Mutating an antibody Fv against a Bacillaceae DUF2624 protein

The surface that this antibody Fv covered on its target, a DUF2624 domain-containing protein from Bacillaceae, was mostly helical. Phenylalanine, leucine and methionine side chains formed a hydrophobic patch, with polar residues and both ends of the chain alongside.

Target sequence: MKFLQHFINQRVQTITAEELLKYADGLDIPLRRREAEEIAFRLRRRRVDLFDEYQREELLREVADITGEQTARKLQKLLAMFE

Starting Fv: VH: QVQLPESGPRLVKPSETLSLTCSVSGEDIKFSLAFWTWIRQHPGKGLEWIGNIDPGGTTYYSPSLKTRLTISIDTSKNQFYLRLNSATAADTAVYYCARFRIEVSSSLKPMLGLDVWGQGTTVTVSS VL: DIVMTQSPLSLPVTPGEPASISCRSSQSLLASNGNSYLDWYLQKPGQSPQLLIYLASNRASGVPDRFSGSGSGTYFTLKISRVEAEDVGVYYCMQSLQAIHTFGQGTKVEIK

Co-folded model of the target and the binder:
């Protein structure tokens, strides 16, 4: 399991707005280009451990501020699959 | 649609390095959600997991081979590689490359496993 | 390393009859998310292996529904409800809970 978490954290570190839009479309999660650009910009500026409770909740709050609560909740469910 | 042909010398002399290439087609490994995997099978024996590499270059190796083993990736060529130093007759096997997928369905269910395999290439280590 | 032990190692079968293969792990494969990280593979004669079951019980795409997987933790079963001649080959379980994956020894299924 930790190797999957490491993989996810590394992917997030370099993820682009185009990749976010592609993944969101494939998962039927509404995401606008401007929102994807803002999320990717914030992720690239720091190293995030999505499986640390504090860092995860902080990111989810930022995602909710950008996209709304529904999208943040879907992201929370997605991350829970790999805990 | 994704294909993983293995290639490289089929005969290796003892003490030399066994080197294989897996050429990936139908998918861009740089952006893949996968671990790119090497597996071997000795004559008449079962499957042995050798190791894998993710697109970012992180590797995991079987402990029995770790001291002789290097797995590497070149995303610009869409290839990943196996290098096994100091070959002996005990390294004679069919070598497979395979994709260990890490995907999620639209219903938010994980999809894992070695879902695509190469055809395998036989490597003989002999004088 | 997690050691995977299959039983039986050889399984002669009669077409139309059920078959069952077991796999035991030296450590629990159950993660906190409720999934057991156990796959089943089939290698038909002269072919590369193919994925049958992932996460203990999910059939891979194109796998007939006569194949089913069950179990959790340390004990897992692959069942074939009605064996067909095309089901002959060697079946392997594999754990992927840890970064270092390990296969079972294989179970050779052949027609009596």
């Amino acid at each position: 399991m930790k190797f999957l978490q490491h993989f996810i954290n590394q992917r997030v570190q370099t993820i682009t707005a185009e990749e976010l839009l592609k993944y969101a479309d494939g998962l039927d999660i509404p995401l606008r280009r401007r929102e994807a650009e803002e999320i990717a910009f914030r992720l690239r500026r720091r190293r995030v451990d999505l499986f640390d409770e504090y860092q995860r909740e902080e990111l989810l709050r930022e995602v909710a501020d950008i996209t709304g609560e529904q999208t943040a909740r879907k992201l929370q469910k997605l991350l829970a699959m790999f805990e | 649609q994704v294909q993983l042909p293995e290639s490289g010398p089929r005969l290796v002399k003892p003490s030399e390095t066994l080197s294989l290439t897996c050429s990936v087609s139908g998918e861009d490994i740089k952006f893949s959600l996968a671990f790119w995997t090497w597996i071997r099978q000795h004559p008449g024996k079962g499957l042995e997991w050798i190791g894998n590499i993710d697109p970012g270059g992180t590797t995991y190796y079987s402990p029995s081979l770790k001291t002789r083993l290097t797995i590497s990736i070149d995303t610009s060529k869409n290839q990943f590689y196996l290098r096994l130093n100091s070959a002996t007759a005990a390294d004679t096997a069919v070598y497979y490359c395979a994709r260990f997928r890490i995907e999620v369905s639209s219903s938010l269910k994980p999809m894992l496993g070695l879902d695509v395999w190469g055809q395998g290439t036989t490597v003989t280590v002999s004088s | 390393d997690i050691v995977m032990t299959q039983s039986p190692l050889s399984l002669p079968v009669t077409p139309g009859e059920p078959a069952s293969i077991s796999c035991r792990s030296s450590q629990s494969l159950l993660a906190s998310n409720g999934n057991s990280y156990l796959d089943w593979y089939l290698q038909k004669p002269g072919q590369s292996p193919q994925l049958l079951i992932y996460l203990a019980s999910n059939r891979a795409s194109g796998v007939p529904d006569r194949f089913s997987g069950s179990g959790s933790g340390t004990y897992f079963t692959l069942k074939i409800s009605r064996v067909e001649a095309e089901d002959v080959g060697v079946y392997y379980c594999m754990q992927s809970l840890q970064a270092i994956h390990t296969f079972g020894q294989g179970t050779k299924v052949e027609i009596k």

All structures and binding effects described here were computed, and none was measured. Residues are numbered sequentially along each chain. Antibody residues are labelled VH or VL, and unlabelled ones belong to the target. Each candidate was built on the running best, initially the starting Fv, and compared with it.

The first candidate combined VH P110I and VL S96R. VH Pro110, in CDR-H3, rested against target Met81, while VL Ser96, in CDR-L3, only grazed Phe3. Predicted binding was much weaker, and the pair was dropped. The isoleucine reached Met81 and Phe82, but VH Val104 lost Met81, and the arginine gained nothing. Branching close to the loop backbone or a bulky charge near Phe3 may have been responsible.

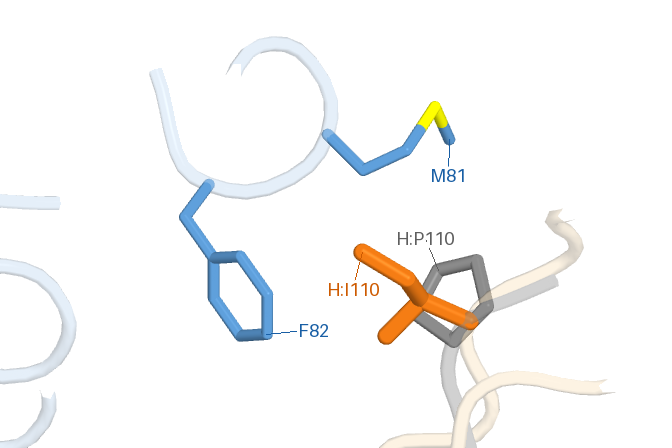
VH P110I is shown with target Met81 and Phe82, with the old side chain gray, the new one orange and target residues blue. These views use one predicted model apiece and draw its polar contacts as dashes; the discussion ignores those that don't recur across predictions.

Next came VH F35N and VH S105R. VH Phe35, in CDR-H1, lay against Phe3 and Phe7, whereas VH Ser105, in CDR-H3, brushed Leu27. Predicted affinity decreased sharply, so neither was kept. Both new side chains made only glancing contact, and the loss of aromatic packing was a likely cost.

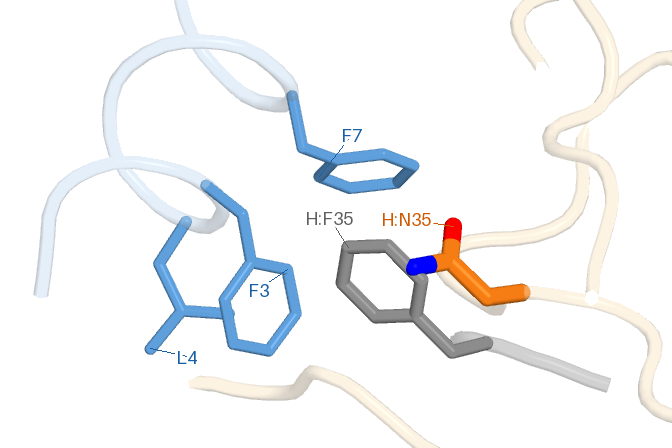
VH F35N is shown with target Phe3, Leu4 and Phe7.

VL N33Y was paired with VL L97M. VL Asn33, in CDR-L1, touched Met81 and hydrogen-bonded to its backbone. VL Leu97, in CDR-L3, packed against Met1 and shared a backbone hydrogen bond with it. Predicted binding was essentially unchanged, and the starting Fv stayed. The tyrosine covered Ala80 and Met81, the methionine still met Met1, and VL Tyr37 gained Leu4. Added packing may have offset the lost hydrogen bonds.

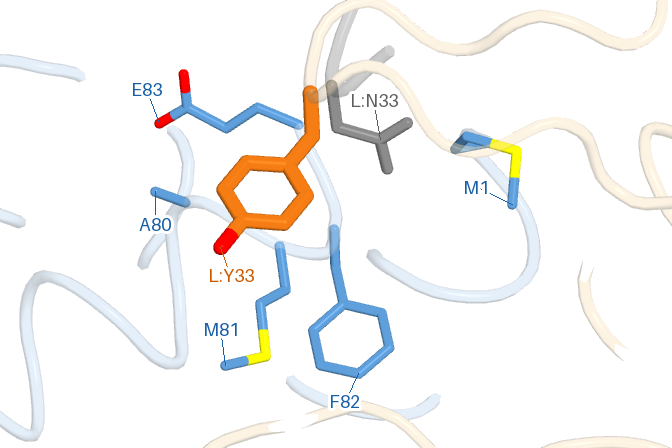
VL N33Y appears beside target Met1, Ala80, Met81, Phe82 and Glu83.

The fourth candidate carried VH L33N and VL S96T. VH Leu33, in CDR-H1, leaned on Phe7 and Tyr23, and VL Ser96 lay at the edge of Phe3. Predicted affinity increased, making this the running best. The asparagine kept Phe7 and hydrogen-bonded to Arg11 and Tyr23, while the threonine remained marginal. VL His101 gained Phe3, and VH Phe31 lost its packing against Glu19. An amide probably suited this polar border better than leucine, although the two mutations were not separated.

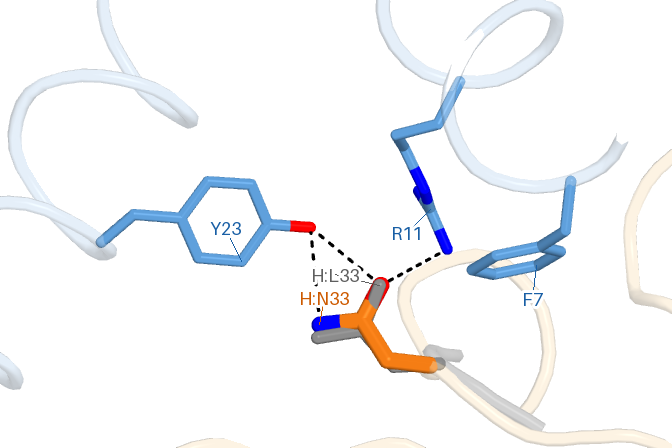
VH L33N is shown with target Phe7, Arg11 and Tyr23.

VH A34V, F35G and D54A were then made together. VH Ala34 skimmed Phe7, VH Phe35 contacted Phe3 and Phe7, and VH Asp54, in CDR-H2, also met Phe7. The set was computed to be highly unfavorable and was discarded. The complex could not be modelled reliably, so its contacts were unknown. Glycine may have left a cavity and loosened the backbone.

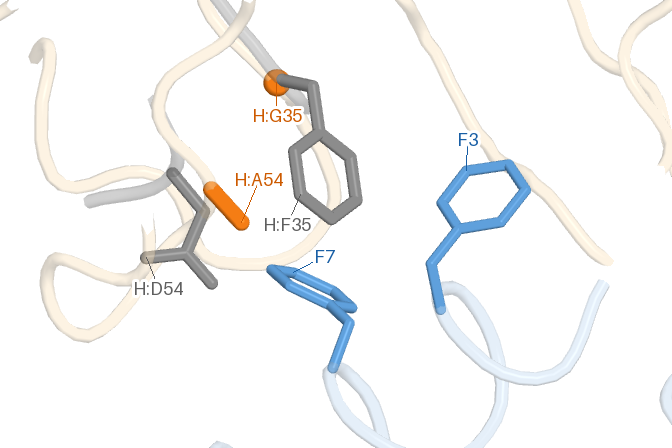
VH F35G and D54A are laid onto the earlier design's pose, beside target Phe3 and Phe7.

Another candidate joined VH F31W, VH L112N and VL L97I. VH Phe31 lightly touched Arg11, Glu19 and Tyr23, VH Leu112 grazed Leu4 and Phe82, and VL Leu97 held Met1. Predicted binding was far weaker, and the running best stood. The tryptophan's backbone bonded to Arg11, and CDR-H2 gained hydrogen bonds to His6 and Gln10. However, the asparagine had no stable partner, the isoleucine scarcely reached the target, VH Ile102 lost Phe82, and VH Val104 lost Leu27 and Leu78. New polar contacts apparently could not replace that hydrophobic packing.

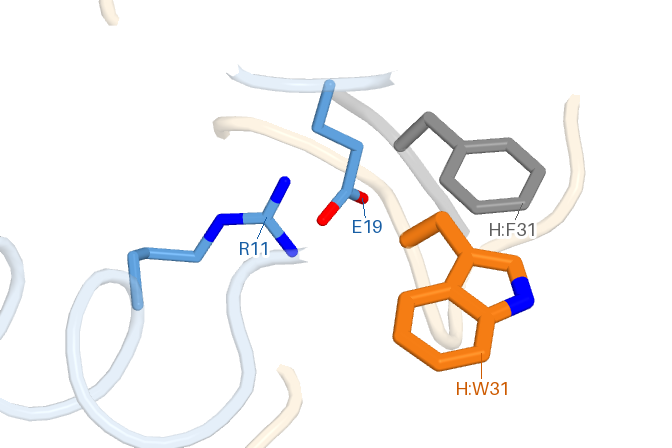
VH F31W appears with target Arg11 and Glu19.

VH F35M and VH I102M changed the ring against Phe3 and Phe7 and the CDR-H3 isoleucine against Leu4, Phe7 and Phe82. A large decrease in predicted affinity ruled the pair out. VH Met35 lost Phe7, as did VH Asn33, and VH Met102 lost Phe82. Methionine is hydrophobic, but its flexible chain probably reproduced the original shapes poorly.

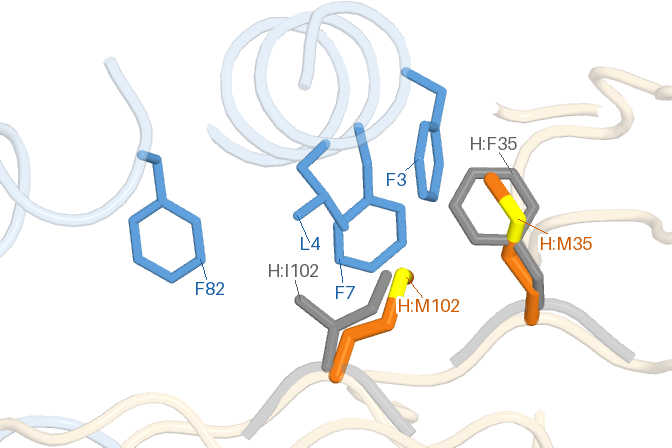
VH I102M and F35M are shown with target Phe3, Leu4, Phe7 and Phe82.

The eighth candidate combined VH N33L with VL L97V. VH Asn33 touched Phe7 and bonded to Arg11 and Tyr23, while VL Leu97 engaged Met1. Predicted binding was weaker, and both mutations were set aside. The leucine packed against Phe7 and Tyr23 without hydrogen bonds, and the valine kept only the backbone bond to Met1. Since VL Thr96 remained, this supported a role for VH Asn33, though the valine may also have mattered.

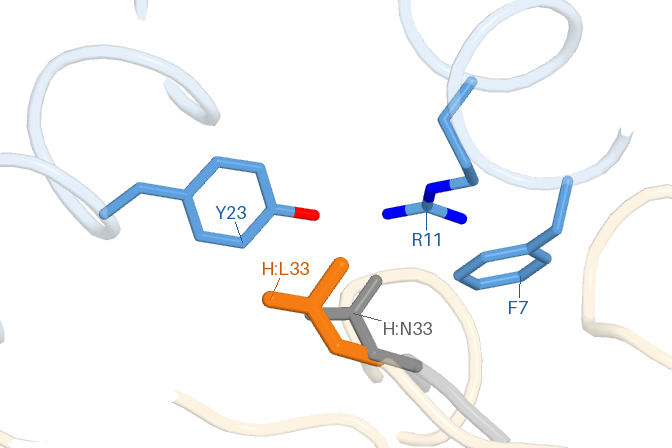
VH N33L is shown with target Phe7, Arg11 and Tyr23.

VH P110L and VL N33S both altered residues lying against Met81, with VL Asn33 also bonding to the backbones of Met81 and Glu83. The pair was computed to be favorable and entered the running best. The leucine packed against Phe82, while the serine kept Met81 and formed a backbone-to-backbone bond with Glu83. VH Ile102 lost Phe7. Leucine branches farther from the backbone than the isoleucine tried earlier and may have fitted better, but the accompanying mutations differed too.

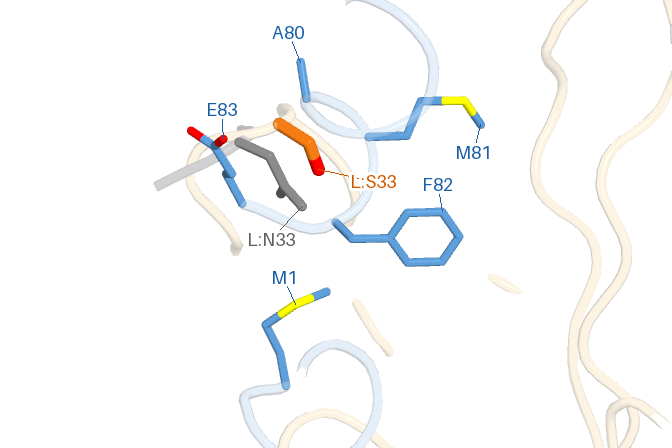
VL N33S appears beside target Met1, Ala80, Met81, Phe82 and Glu83.

VH D54S and VL L97I followed. VH Asp54 sat against Phe7, and VL Leu97 had its backbone bond to Met1. Predicted affinity hardly moved, so the running best was retained. The serine still met Phe7, the isoleucine traded the bond for packing against Met1, and VH Ile102 lost Phe82. The aspartate's charge therefore seemed dispensable.

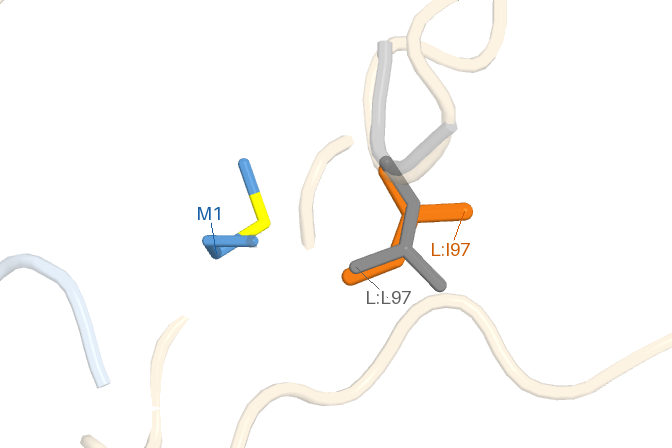
VL L97I is shown with target Met1.

The eleventh candidate brought together VH K109E, VL N35Y and VL Y37V. VH Lys109, in CDR-H3, brushed Met81. In CDR-L1, VL Asn35 had no lasting target contact and VL Tyr37 lay against Met1. Predicted binding was stronger, and all three were carried forward. The new tyrosine reached Met81, the valine retained Met1, and the glutamate stayed peripheral. VH Phe35 gained Leu4, VH Ile102 regained Phe7, and VH Ser106 bonded to Asp28, although VL Ser32 lost a bond to Glu83. Relocating the aromatic bulk may have let the loops settle more closely.

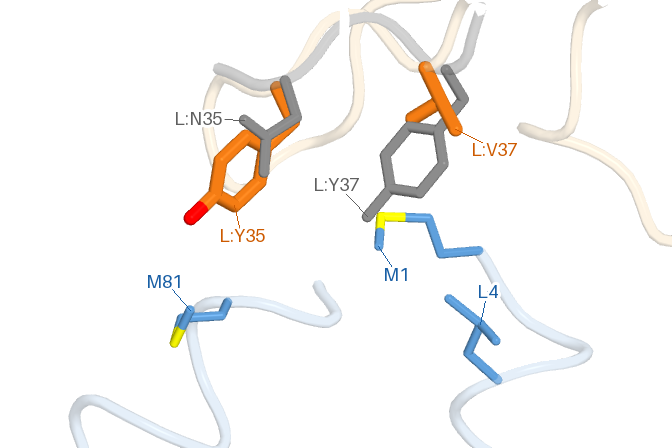
VL Y37V and N35Y are shown with target Met1, Leu4 and Met81.

VH N33L, VL S33N and VL Y35N each restored a starting residue. VH Asn33 engaged Phe7, Arg11 and Tyr23, VL Ser33 bonded to the backbones of Met81 and Glu83, and VL Tyr35 covered Met81. Predicted affinity decreased, and the reversions were rejected. The leucine offered only packing, VL Asn33 held Met81 without Glu83, and VL Asn35 had no steady contact. These losses plausibly outweighed bonds gained by VH Phe31 and VL Ser32.

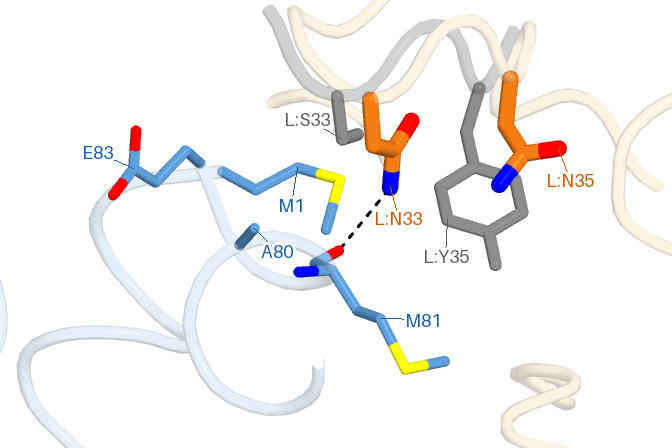
VL S33N and Y35N appear with target Met1, Ala80, Met81 and Glu83.

VH T58Q was tried with VL L97Y. VH Thr58, in CDR-H2, hydrogen-bonded to Gln10, while VL Leu97 now only skimmed Met1 and Phe3. The pair was computed to be about neutral and was not adopted. The glutamine bonded to and packed against His6, and the tyrosine made a backbone bond with Met1. VH Phe35 lost Leu4 and VH Ser106 lost bonds to Asp28 and Lys74, suggesting an even trade.

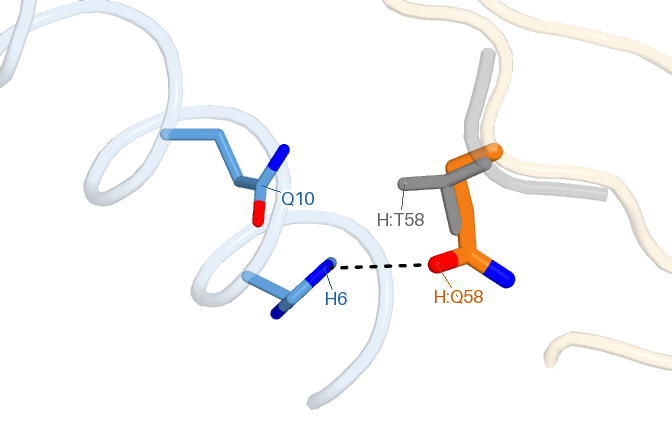
VH T58Q is shown with target His6 and Gln10.

The next candidate carried VH N33L, VH F35M and VL H101I. VH Asn33 bonded to Arg11 and Tyr23, VH Phe35 covered Phe3, Leu4 and Phe7, and VL His101, in CDR-L3, met Phe3. Predicted binding was much weaker, leaving the running best in place. The leucine kept only Phe7, the methionine lost Leu4, and the isoleucine still touched Phe3. Losing hydrogen bonds and an aromatic ring together probably loosened the grip of CDR-H1.

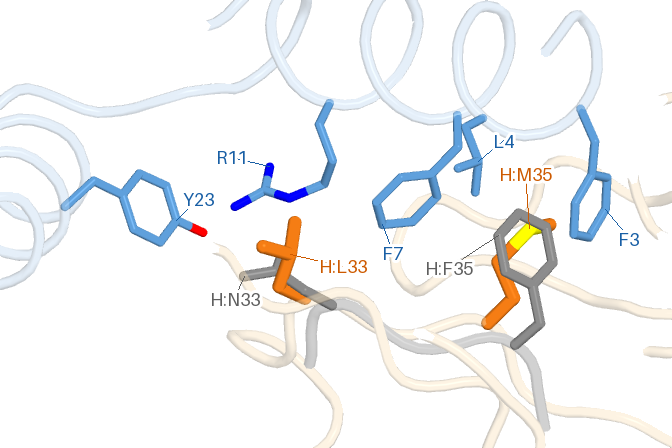
VH F35M and N33L are shown with target Phe3, Leu4, Phe7, Arg11 and Tyr23.

VH F35M was also combined with VH D54L and P55E. VH Phe35 contacted Phe3, Leu4 and Phe7, VH Asp54 met Phe7, and VH Pro55 grazed Phe7 and Arg11. This set was computed to be strongly unfavorable and was dropped. The methionine retained only Phe3, the leucine reached Phe7 and Gln10, and the glutamate merely brushed Arg11 despite their opposite charges. The missing ring was again a likely cause.

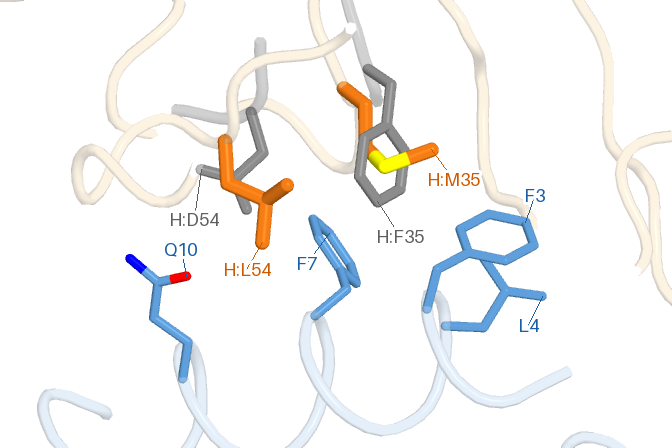
VH F35M and D54L appear with target Phe3, Leu4, Phe7 and Gln10.

VH N33K and VH A34P replaced the asparagine bonded to Arg11 and Tyr23 and the alanine at the edge of Phe7. Predicted affinity decreased greatly, and neither was kept. The Fv shifted on the target, the lysine lay against Arg11 without those bonds, and VH Asp54 lost Phe7. Repulsion between positive charges, or proline's constraint on the backbone, could have displaced the loop.

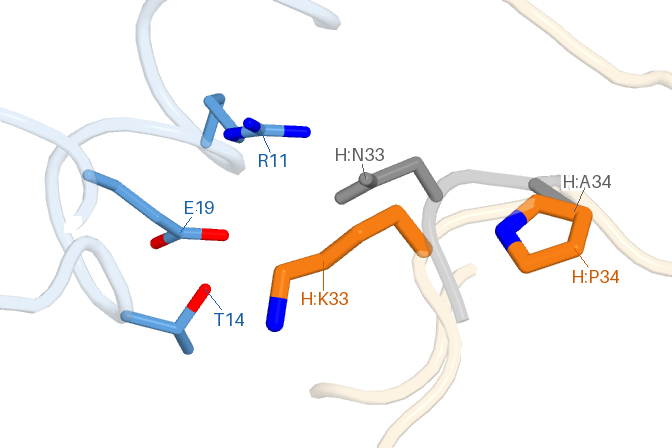
VH N33K and A34P are shown with target Arg11, Thr14 and Glu19, with the old binder laid onto the new pose.

The overall best was the eleventh candidate, carrying VH L33N, K109E and P110L with VL N33S, N35Y, Y37V and S96T. Its predicted binding was much stronger than that of the starting Fv, and its interface was modelled with confidence.

Final Fv: VH: QVQLPESGPRLVKPSETLSLTCSVSGEDIKFSNAFWTWIRQHPGKGLEWIGNIDPGGTTYYSPSLKTRLTISIDTSKNQFYLRLNSATAADTAVYYCARFRIEVSSSLELMLGLDVWGQGTTVTVSS VL: DIVMTQSPLSLPVTPGEPASISCRSSQSLLASSGYSVLDWYLQKPGQSPQLLIYLASNRASGVPDRFSGSGSGTYFTLKISRVEAEDVGVYYCMQTLQAIHTFGQGTKVEIK

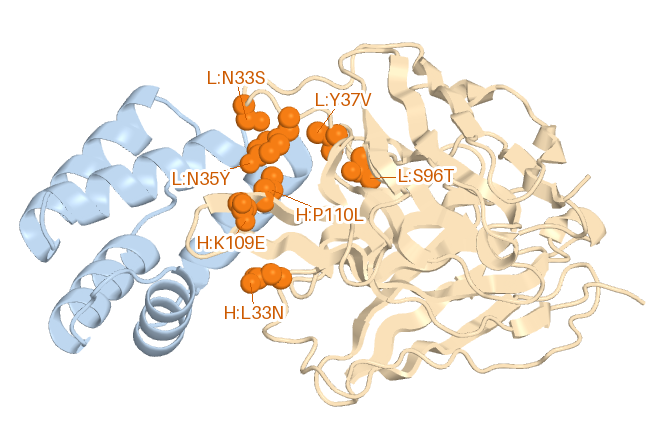
The whole final complex is shown with the target pale blue, the binder pale orange and side chains that differ from the start as orange spheres.

The predictions favored a closely fitted hydrophobic center. Aromatic VH Phe35 covered target Phe3, Leu4 and Phe7, aliphatic VH Ile102 bridged Leu4 and Phe7 to Phe82, and VH Val104 and VH Leu110 packed around Met81 and Phe82. At the borders they favored small, neutral hydrogen-bonding residues: VH Asn33 for Arg11 and Tyr23, and VL Ser33 for the target's C-terminal backbone. VL Tyr35 supplied a ring against Met81, while compact VL Val37 sufficed at Met1. Because mutations came in groups, these individual roles remained inferences.

The predictions argued most consistently against replacing VH Phe35, even with methionine. They also disfavored combinations with leucine or lysine at VH position 33, or with reduced CDR-H3 packing. VL position 97 tolerated several side chains without clear benefit, and extra hydrogen bonds at the edge did not rescue predicted affinity when the hydrophobic center was disturbed.